Client: The target is a DUF3168 domain-containing protein from Sphingomonadales: MRAEFIETKSRPLRPRRTVADRVRDALQHLAAYQSNLLGHTETPWASITFAGSRHELRLEFCGITACKAGEEFIAALPDHEFAIPGQLVADATISAVESCYTPEPRMVVTATLLLLEDA

The starting nanobody, numbered sequentially along its chain, is: QVQLVETGGGLVQPGGSLRLSCTASGFLVRHKFMNWVRQAPGKGLEWLSGIVGKRGTTYYADSVKGRFTISRDNAKNTLYLQMNSLQPDDTAVYFCARLGVGEDGGPTFYWGQGTQVTVSS

Computed backbone of the complex, before any changes:
Amino acid sequence: MRAEFIETKSRPLRPRRTVADRVRDALQHLAAYQSNLLGHTETPWASITFAGSRHELRLEFCGITACKAGEEFIAALPDHEFAIPGQLVADATISAVESCYTPEPRMVVTATLLLLEDA
Amino acid sequence: QVQLVETGGGLVQPGGSLRLSCTASGFLVRHKFMNWVRQAPGKGLEWLSGIVGKRGTTYYADSVKGRFTISRDNAKNTLYLQMNSLQPDDTAVYFCARLGVGEDGGPTFYWGQGTQVTVSS
């Protein structure tokens, strides 16, 4: 059995549309384009058998209409069928929700996805 | 609270078959990467098979490919492993395991208690 999993050397030239770009587009679409993206962290992830990436996105929903879209986003995320080329979504969770109501309704939703490279 | 309960192990003759089940609670199996692993006496854990995604994409270790079949019934929130053509070296405790993102943001594994499979003449 091969036990070398760590590895991959540096990648060749970056593709025009990255996995991170596609994740961001998928989540913004699920959010009905009612959110502002506050942050997107992509961290490589590997085990003995699988490789992929973990993505953490912070989405801001400002105002009554956007916050309703945010609540719908939260409810839909775990069951959403992603179509990201070359990737399987192994997990999609809401890891944090921060809300306030003054001066207007606002929420910040943190979504965390675990992606596997589909070989 | 997350729980995984394996059943279906037992004693079987070489060449025989068994079907293992794993009933999950506290989460939906269709939302997680679900796996079967085993541990033979005196050995480490060996990954056997996984199923992931809404459409149920499957993966198999070479050692069991063609003999074992992973499946799930999302309505019953249950994972299955159909094991055919069993041989003595398949003797092990079999665990179902889920891979997901934990509260600290890293990968987290949840394991069942395991079910013993013994293949013996």

Consultant: Every structure and binding outcome here comes from computed models of the complex, not from measurement.

Client: Tell me if L99T+G105E in the nanobody compromises binding.

Consultant: Yes, predicted binding is compromised. In the binder's CDR3, L99 rests against target W45 and L114, while G105 makes a backbone hydrogen bond to target R54. The mutant cannot be placed reliably. Threonine may cover that hydrophobic patch poorly, or glutamate may constrain the loop, but the two effects can't be separated. The start remains the baseline.

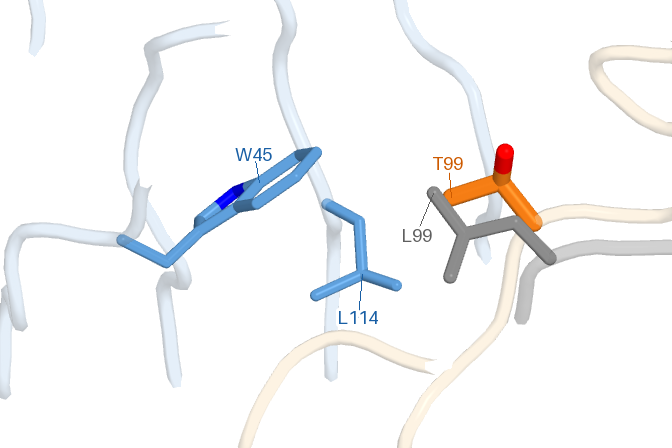
L99T beside target W45 and L114, with the old side chain gray, the new one orange and target residues blue. In every panel, a dashed line is a polar contact in that particular model; only those that persist from model to model count as bonds in the text.

Client: Pick the right word for the V101A mutant's binding: stronger or weaker?

Consultant: Neither; it is predicted to be about equal. Binder V101 contacts target D91, T112 and L114, with a backbone hydrogen bond to D91. Alanine only grazes target R54 and L114. The contacts don't explain why that loss costs so little. Valine stays.

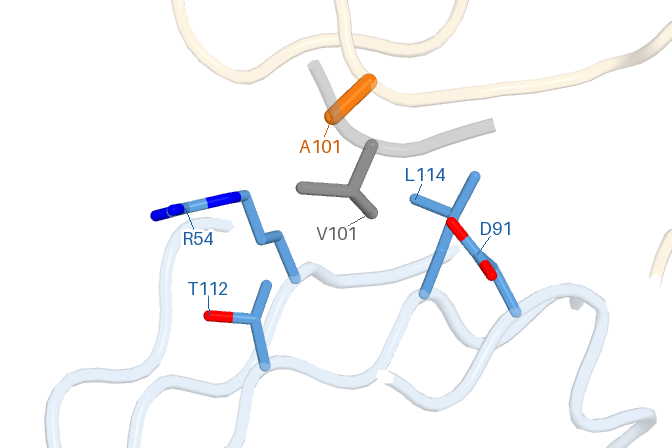
V101A with target R54, D91, T112 and L114.

Client: If the K32N mutant were made, would it lose grip on the target?

Consultant: Yes, its grip is expected to loosen. K32, in the binder's CDR1, lies against target D91 and forms a salt bridge with it. Asparagine gives no dependable pose, plausibly because a shorter, neutral side chain cannot supply that charge pairing.

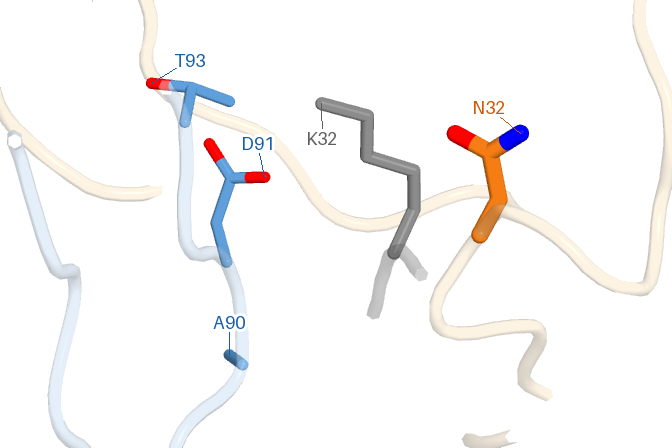
K32N with target A90, D91 and T93.

Client: Tell me if K32R compromises binding.

Consultant: No, predicted binding is intact. Arginine preserves the salt bridge to target D91. Taken with the asparagine mutant, this suggests that positive charge matters more here than exact shape. The baseline keeps lysine.

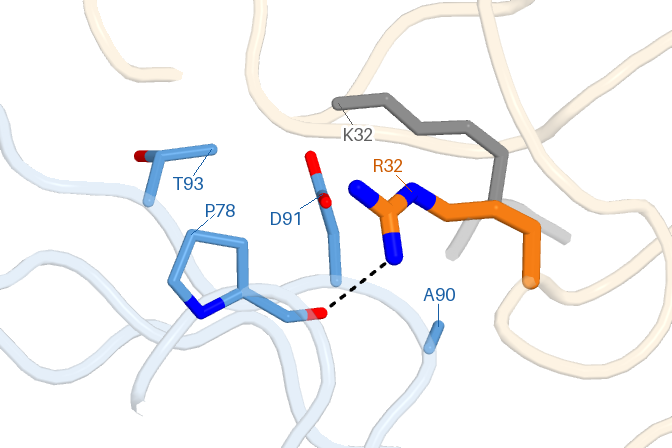
K32R with target P78, A90, D91 and T93.

Client: Which word fits G100Q's binding: stronger or weaker?

Consultant: Stronger, by prediction, so it becomes the baseline. This CDR3 glycine only brushes target D91 and L114, and glutamine only brushes L114, so the contacts don't account for the gain. Replacing a flexible glycine might steady the loop.

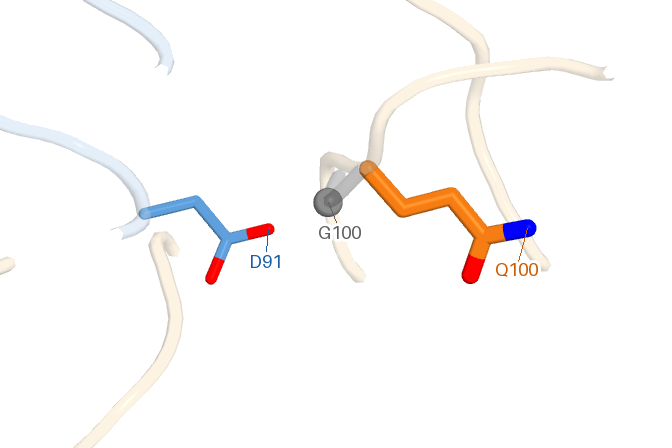
G100Q with target D91.

Client: Would adding H31T loosen the binder's grip?

Consultant: No, its modelled grip tightens greatly, and the swap joins the baseline. In CDR1, histidine touches target P78 and D79 and hydrogen-bonds to D79. Threonine simply rests against D79, and the binder shifts position. Binder L28 now reaches D79, while binder R30 moves its salt bridge from target D79 to E81, which binder R55 releases. The smaller side chain may allow a better overall fit along this acidic loop.

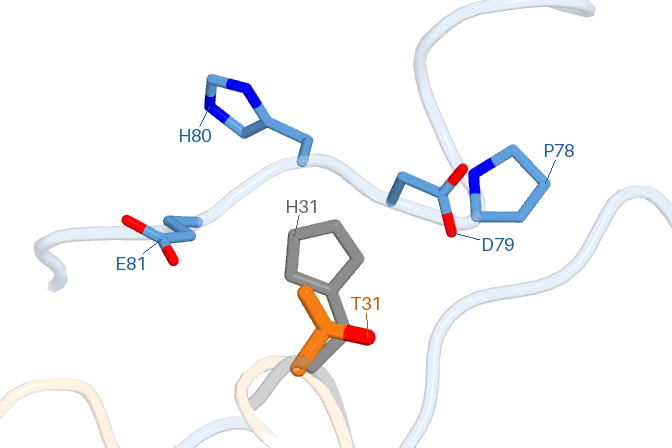
H31T with target P78, D79, H80 and E81, the old binder overlaid on the new pose.

Client: Tell me if Y59I compromises binding.

Consultant: Yes, computed binding suffers, so tyrosine stays. Y59, in CDR2, leans on target F50, whereas isoleucine meets target L88 instead. Binder R30 also returns from target E81 to D79, and binder L28 loses D79. The aromatic contact may help hold the whole nanobody in its favored position.

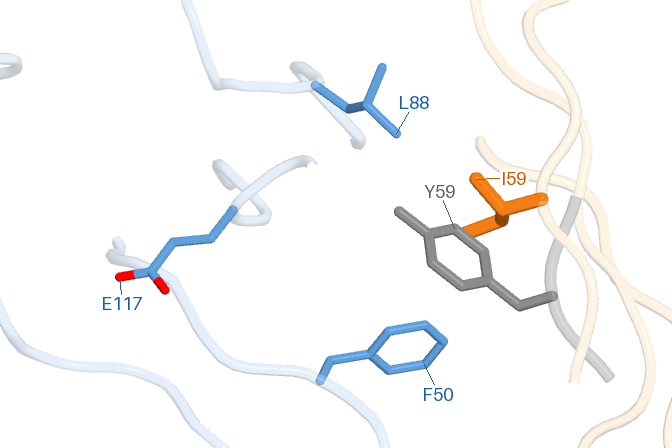
Y59I with target F50, L88 and E117.

Client: Pick the word for F33P's binding: stronger or weaker?

Consultant: Far weaker in the prediction. F33, in CDR1, sits against target F50, A90 and L116, and its backbone hydrogen-bonds to that of A90, in a target strand. No trustworthy pose emerges with proline. It lacks a backbone NH, restricts the chain and offers less hydrophobic surface, any of which could disrupt this pairing.

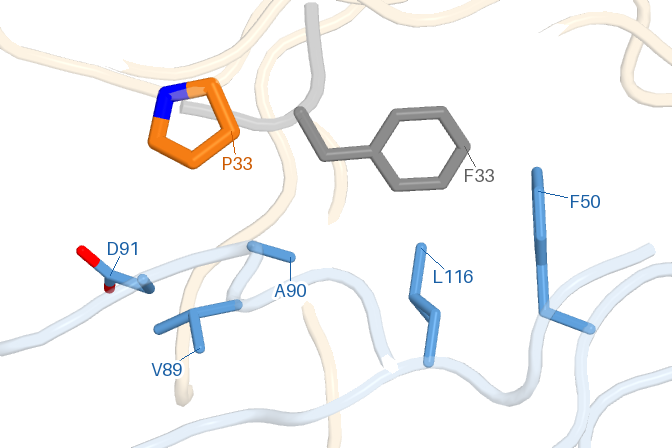
F33P with target F50, V89, A90, D91 and L116.

Client: If T57L+P107L were made, would it lose grip?

Consultant: Yes, its predicted grip loosens sharply. Binder position 57, in CDR2, still touches target L88, and position 107, in CDR3, still touches target W45 and L114, so the contacts leave the drop unexplained. Extra bulk or the loss of proline's rigidity could matter, but neither swap can be singled out.

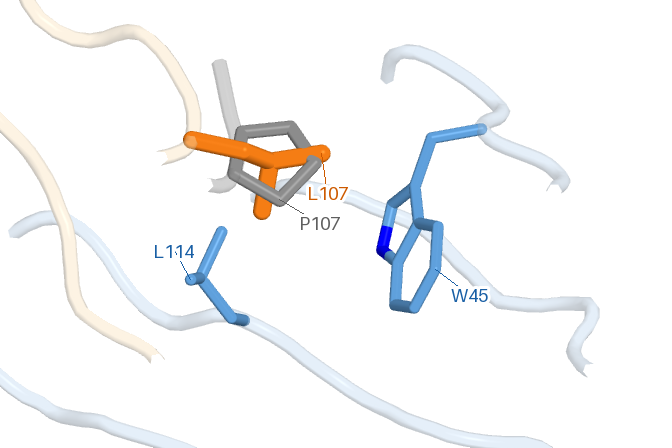
P107L with target W45 and L114.

Client: Tell me if V52D+G105Q compromises binding.

Consultant: Yes, severely, according to the model. V52, in CDR2, nestles against target L88 and L116. Aspartate loses L116 and brings a negative charge near target D118. Binder Q105 keeps the backbone hydrogen bond to target R54 and adds contact with it. Elsewhere, binder F33 loses its backbone bond to target A90. Repulsion beside a hydrophobic patch is a plausible cause, though the pair doesn't isolate it.

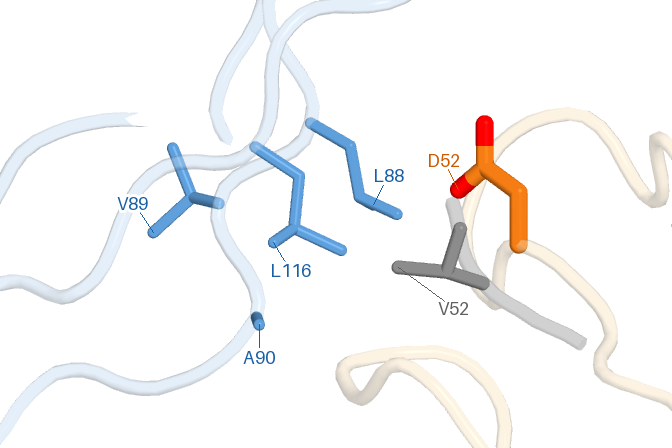
V52D with target L88, V89, A90 and L116.

Client: Is F33L's binding stronger or weaker?

Consultant: Stronger, as modelled, and this mutant is the new baseline. Leucine keeps the contacts with target F50 and A90 and the backbone hydrogen bond, giving up only target L116. A more compact hydrophobic side chain may let the two backbones meet more comfortably.

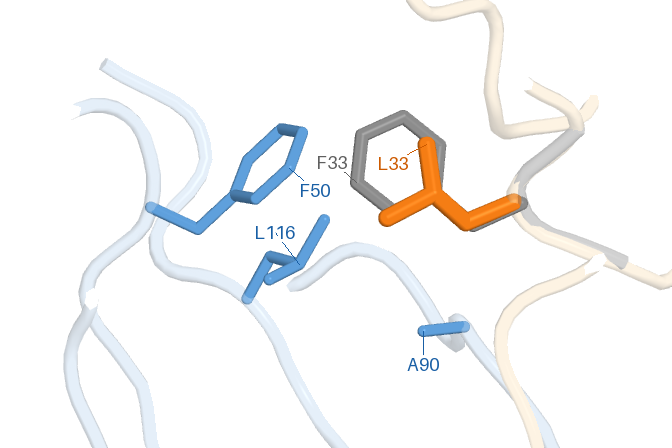
F33L with target F50, A90 and L116.

Client: Would an L28N+G56A mutant lose its hold on the target?

Consultant: No, its expected hold stays about the same. At CDR1 position 28, asparagine keeps leucine's contact with target D79 and adds a hydrogen bond. Binder R30 gains a salt bridge to D79, and binder T31 a hydrogen bond. Position 56, in CDR2, has no lasting contact either way. The new polar bonds may only repay the cost of displacing water. Neither swap is kept.

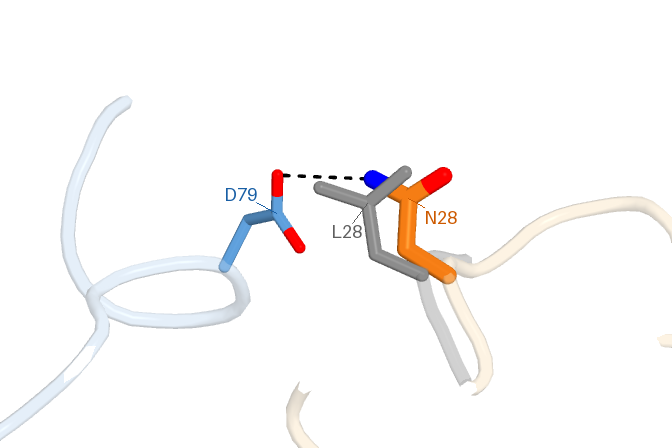
L28N with target D79.

Client: Tell me if K54P+F109Y compromises binding.

Consultant: It doesn't; it strengthens predicted binding, and both swaps enter the baseline. At binder position 54, in CDR2, proline rests on target E81 as lysine does. In CDR3, F109 has no consistent contact, while tyrosine skims target S47 and F50. Proline may stiffen its loop, or tyrosine may help at the rim, but the credit can't be assigned.

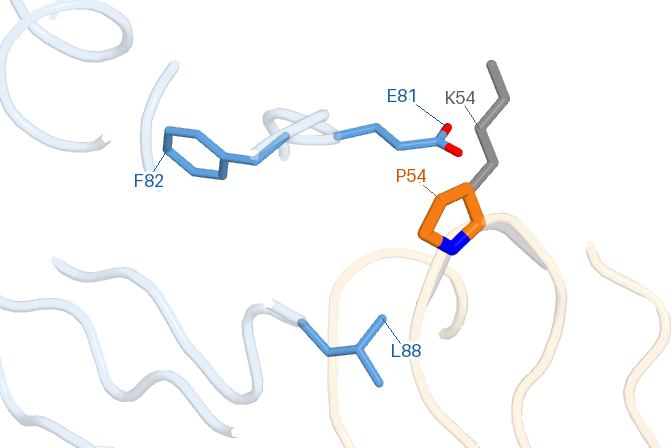
K54P with target E81, F82 and L88.

Client: Choose the word for L33W's binding: stronger or weaker?

Consultant: Much weaker, the prediction says. Tryptophan keeps leucine's contacts and backbone bond and also reaches target W45 and L116. However, binder K32 loses its hydrogen bond to the backbone of target A92, and the binder's framework W47 loses target T49. The large ring may wedge its neighbors away even as it touches more itself. Leucine stays.

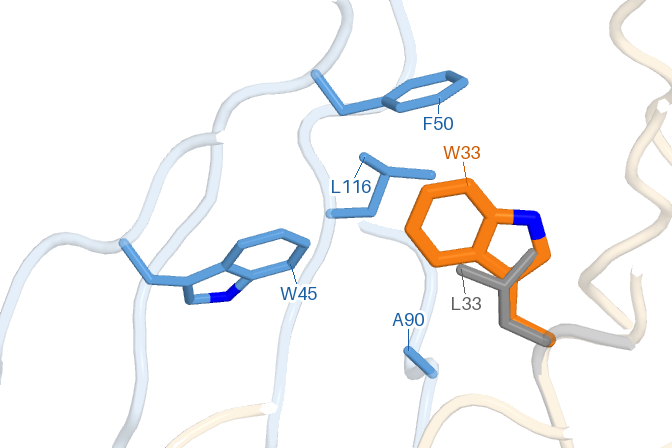
L33W with target W45, F50, A90 and L116.

Client: If R55Y were made, would its grip slip?

Consultant: No, its computed grip is about unchanged. In the baseline, CDR2's R55 forms a salt bridge with target D118, while tyrosine finds no regular partner. That bridge therefore appears dispensable, though with nothing gained, arginine remains.

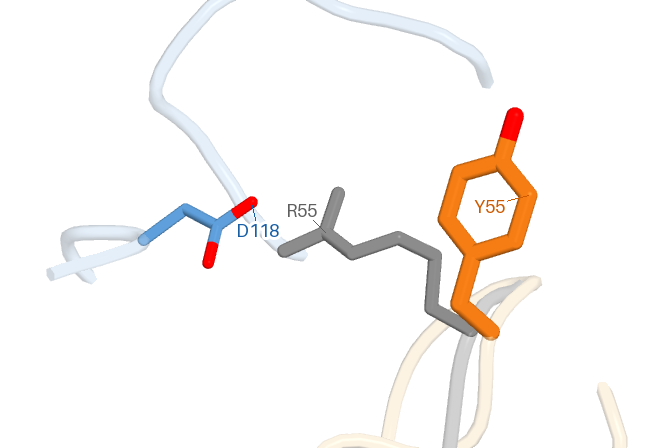
R55Y with target D118.

Client: Tell me if V101I compromises binding.

Consultant: No, modelled binding holds at about the same level. Isoleucine keeps valine's backbone hydrogen bond to target D91 and its contacts with D91, T93, T112 and L114, and adds target L113. With alanine also about neutral, this CDR3 position seems tolerant of aliphatic size. The baseline is unchanged.

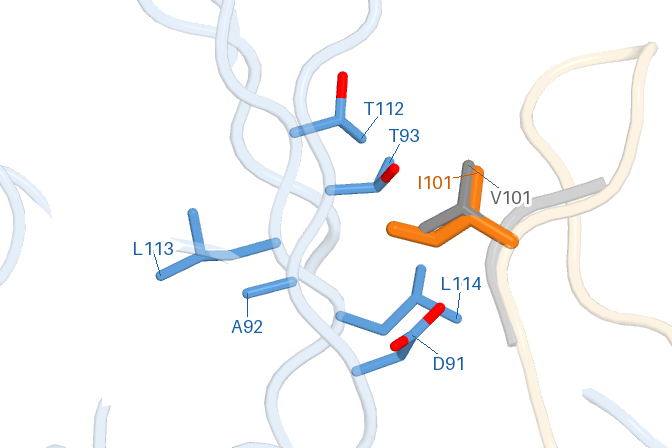
V101I with target D91, T93, T112, L113 and L114.

Client: And G53V's binding: stronger or weaker?

Consultant: It is predicted to be far weaker. G53, in CDR2, makes only glancing contact with target L88, yet valine leaves the model without a convincing pose. There may be no room for a branched side chain, or the loop may need a backbone shape that favors glycine.

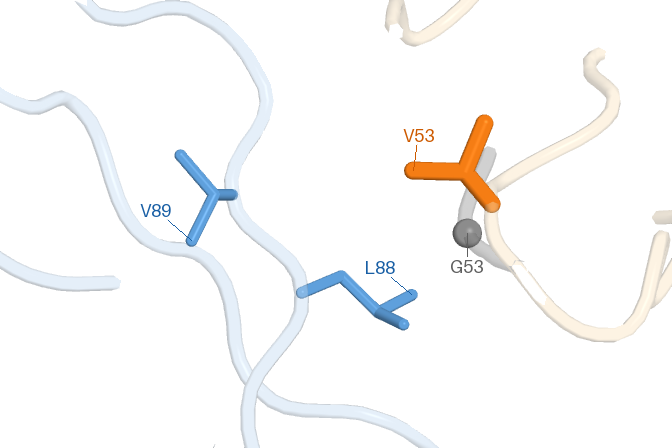
G53V with target L88 and V89.

Client: Which design comes out best overall?

Consultant: The one carrying H31T+F33L+K54P+G100Q+F109Y. Its predicted binding is far better than the start's, and its interface is modelled with confidence: QVQLVETGGGLVQPGGSLRLSCTASGFLVRTKLMNWVRQAPGKGLEWLSGIVGPRGTTYYADSVKGRFTISRDNAKNTLYLQMNSLQPDDTAVYFCARLQVGEDGGPTYYWGQGTQVTVSS

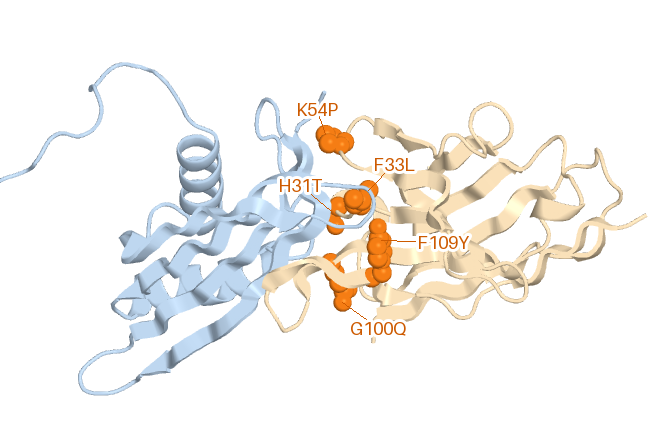
The whole final complex, with the target pale blue, the binder pale orange and side chains that differ from the start as orange spheres.

Client: So what does this target want from a binder?

Consultant: The predictions favor a close fit to the target strand around A90 and D91. That means a positive side chain, lysine or arginine, at binder position 32, and a medium-sized hydrophobic one at 33 that preserves the backbone pairing. Leucine does better there than phenylalanine, while proline and tryptophan do far worse. Beside the target's acidic loop, they strongly favor threonine over histidine at binder position 31, in a pose where binder R30 pairs with target E81.

They also favor keeping the target's hydrophobic surface covered: binder Y59 on target F50, binder V52 on target L88, and binder L99 and P107 on target W45. The evidence for positions 52, 99 and 107 comes only from paired swaps. Within the binder's loops, they prefer glycine at 53, glutamine at 100, and P54 together with Y109. Binder positions 28, 55, 56 and 101 tolerate the alternatives tried.

The models argue against removing the charge at binder position 32, putting isoleucine at 59 or valine at 53, and probably against placing an acid near target D118. Extra contacts alone are a poor guide, since several mutants gain them with no rise in predicted binding.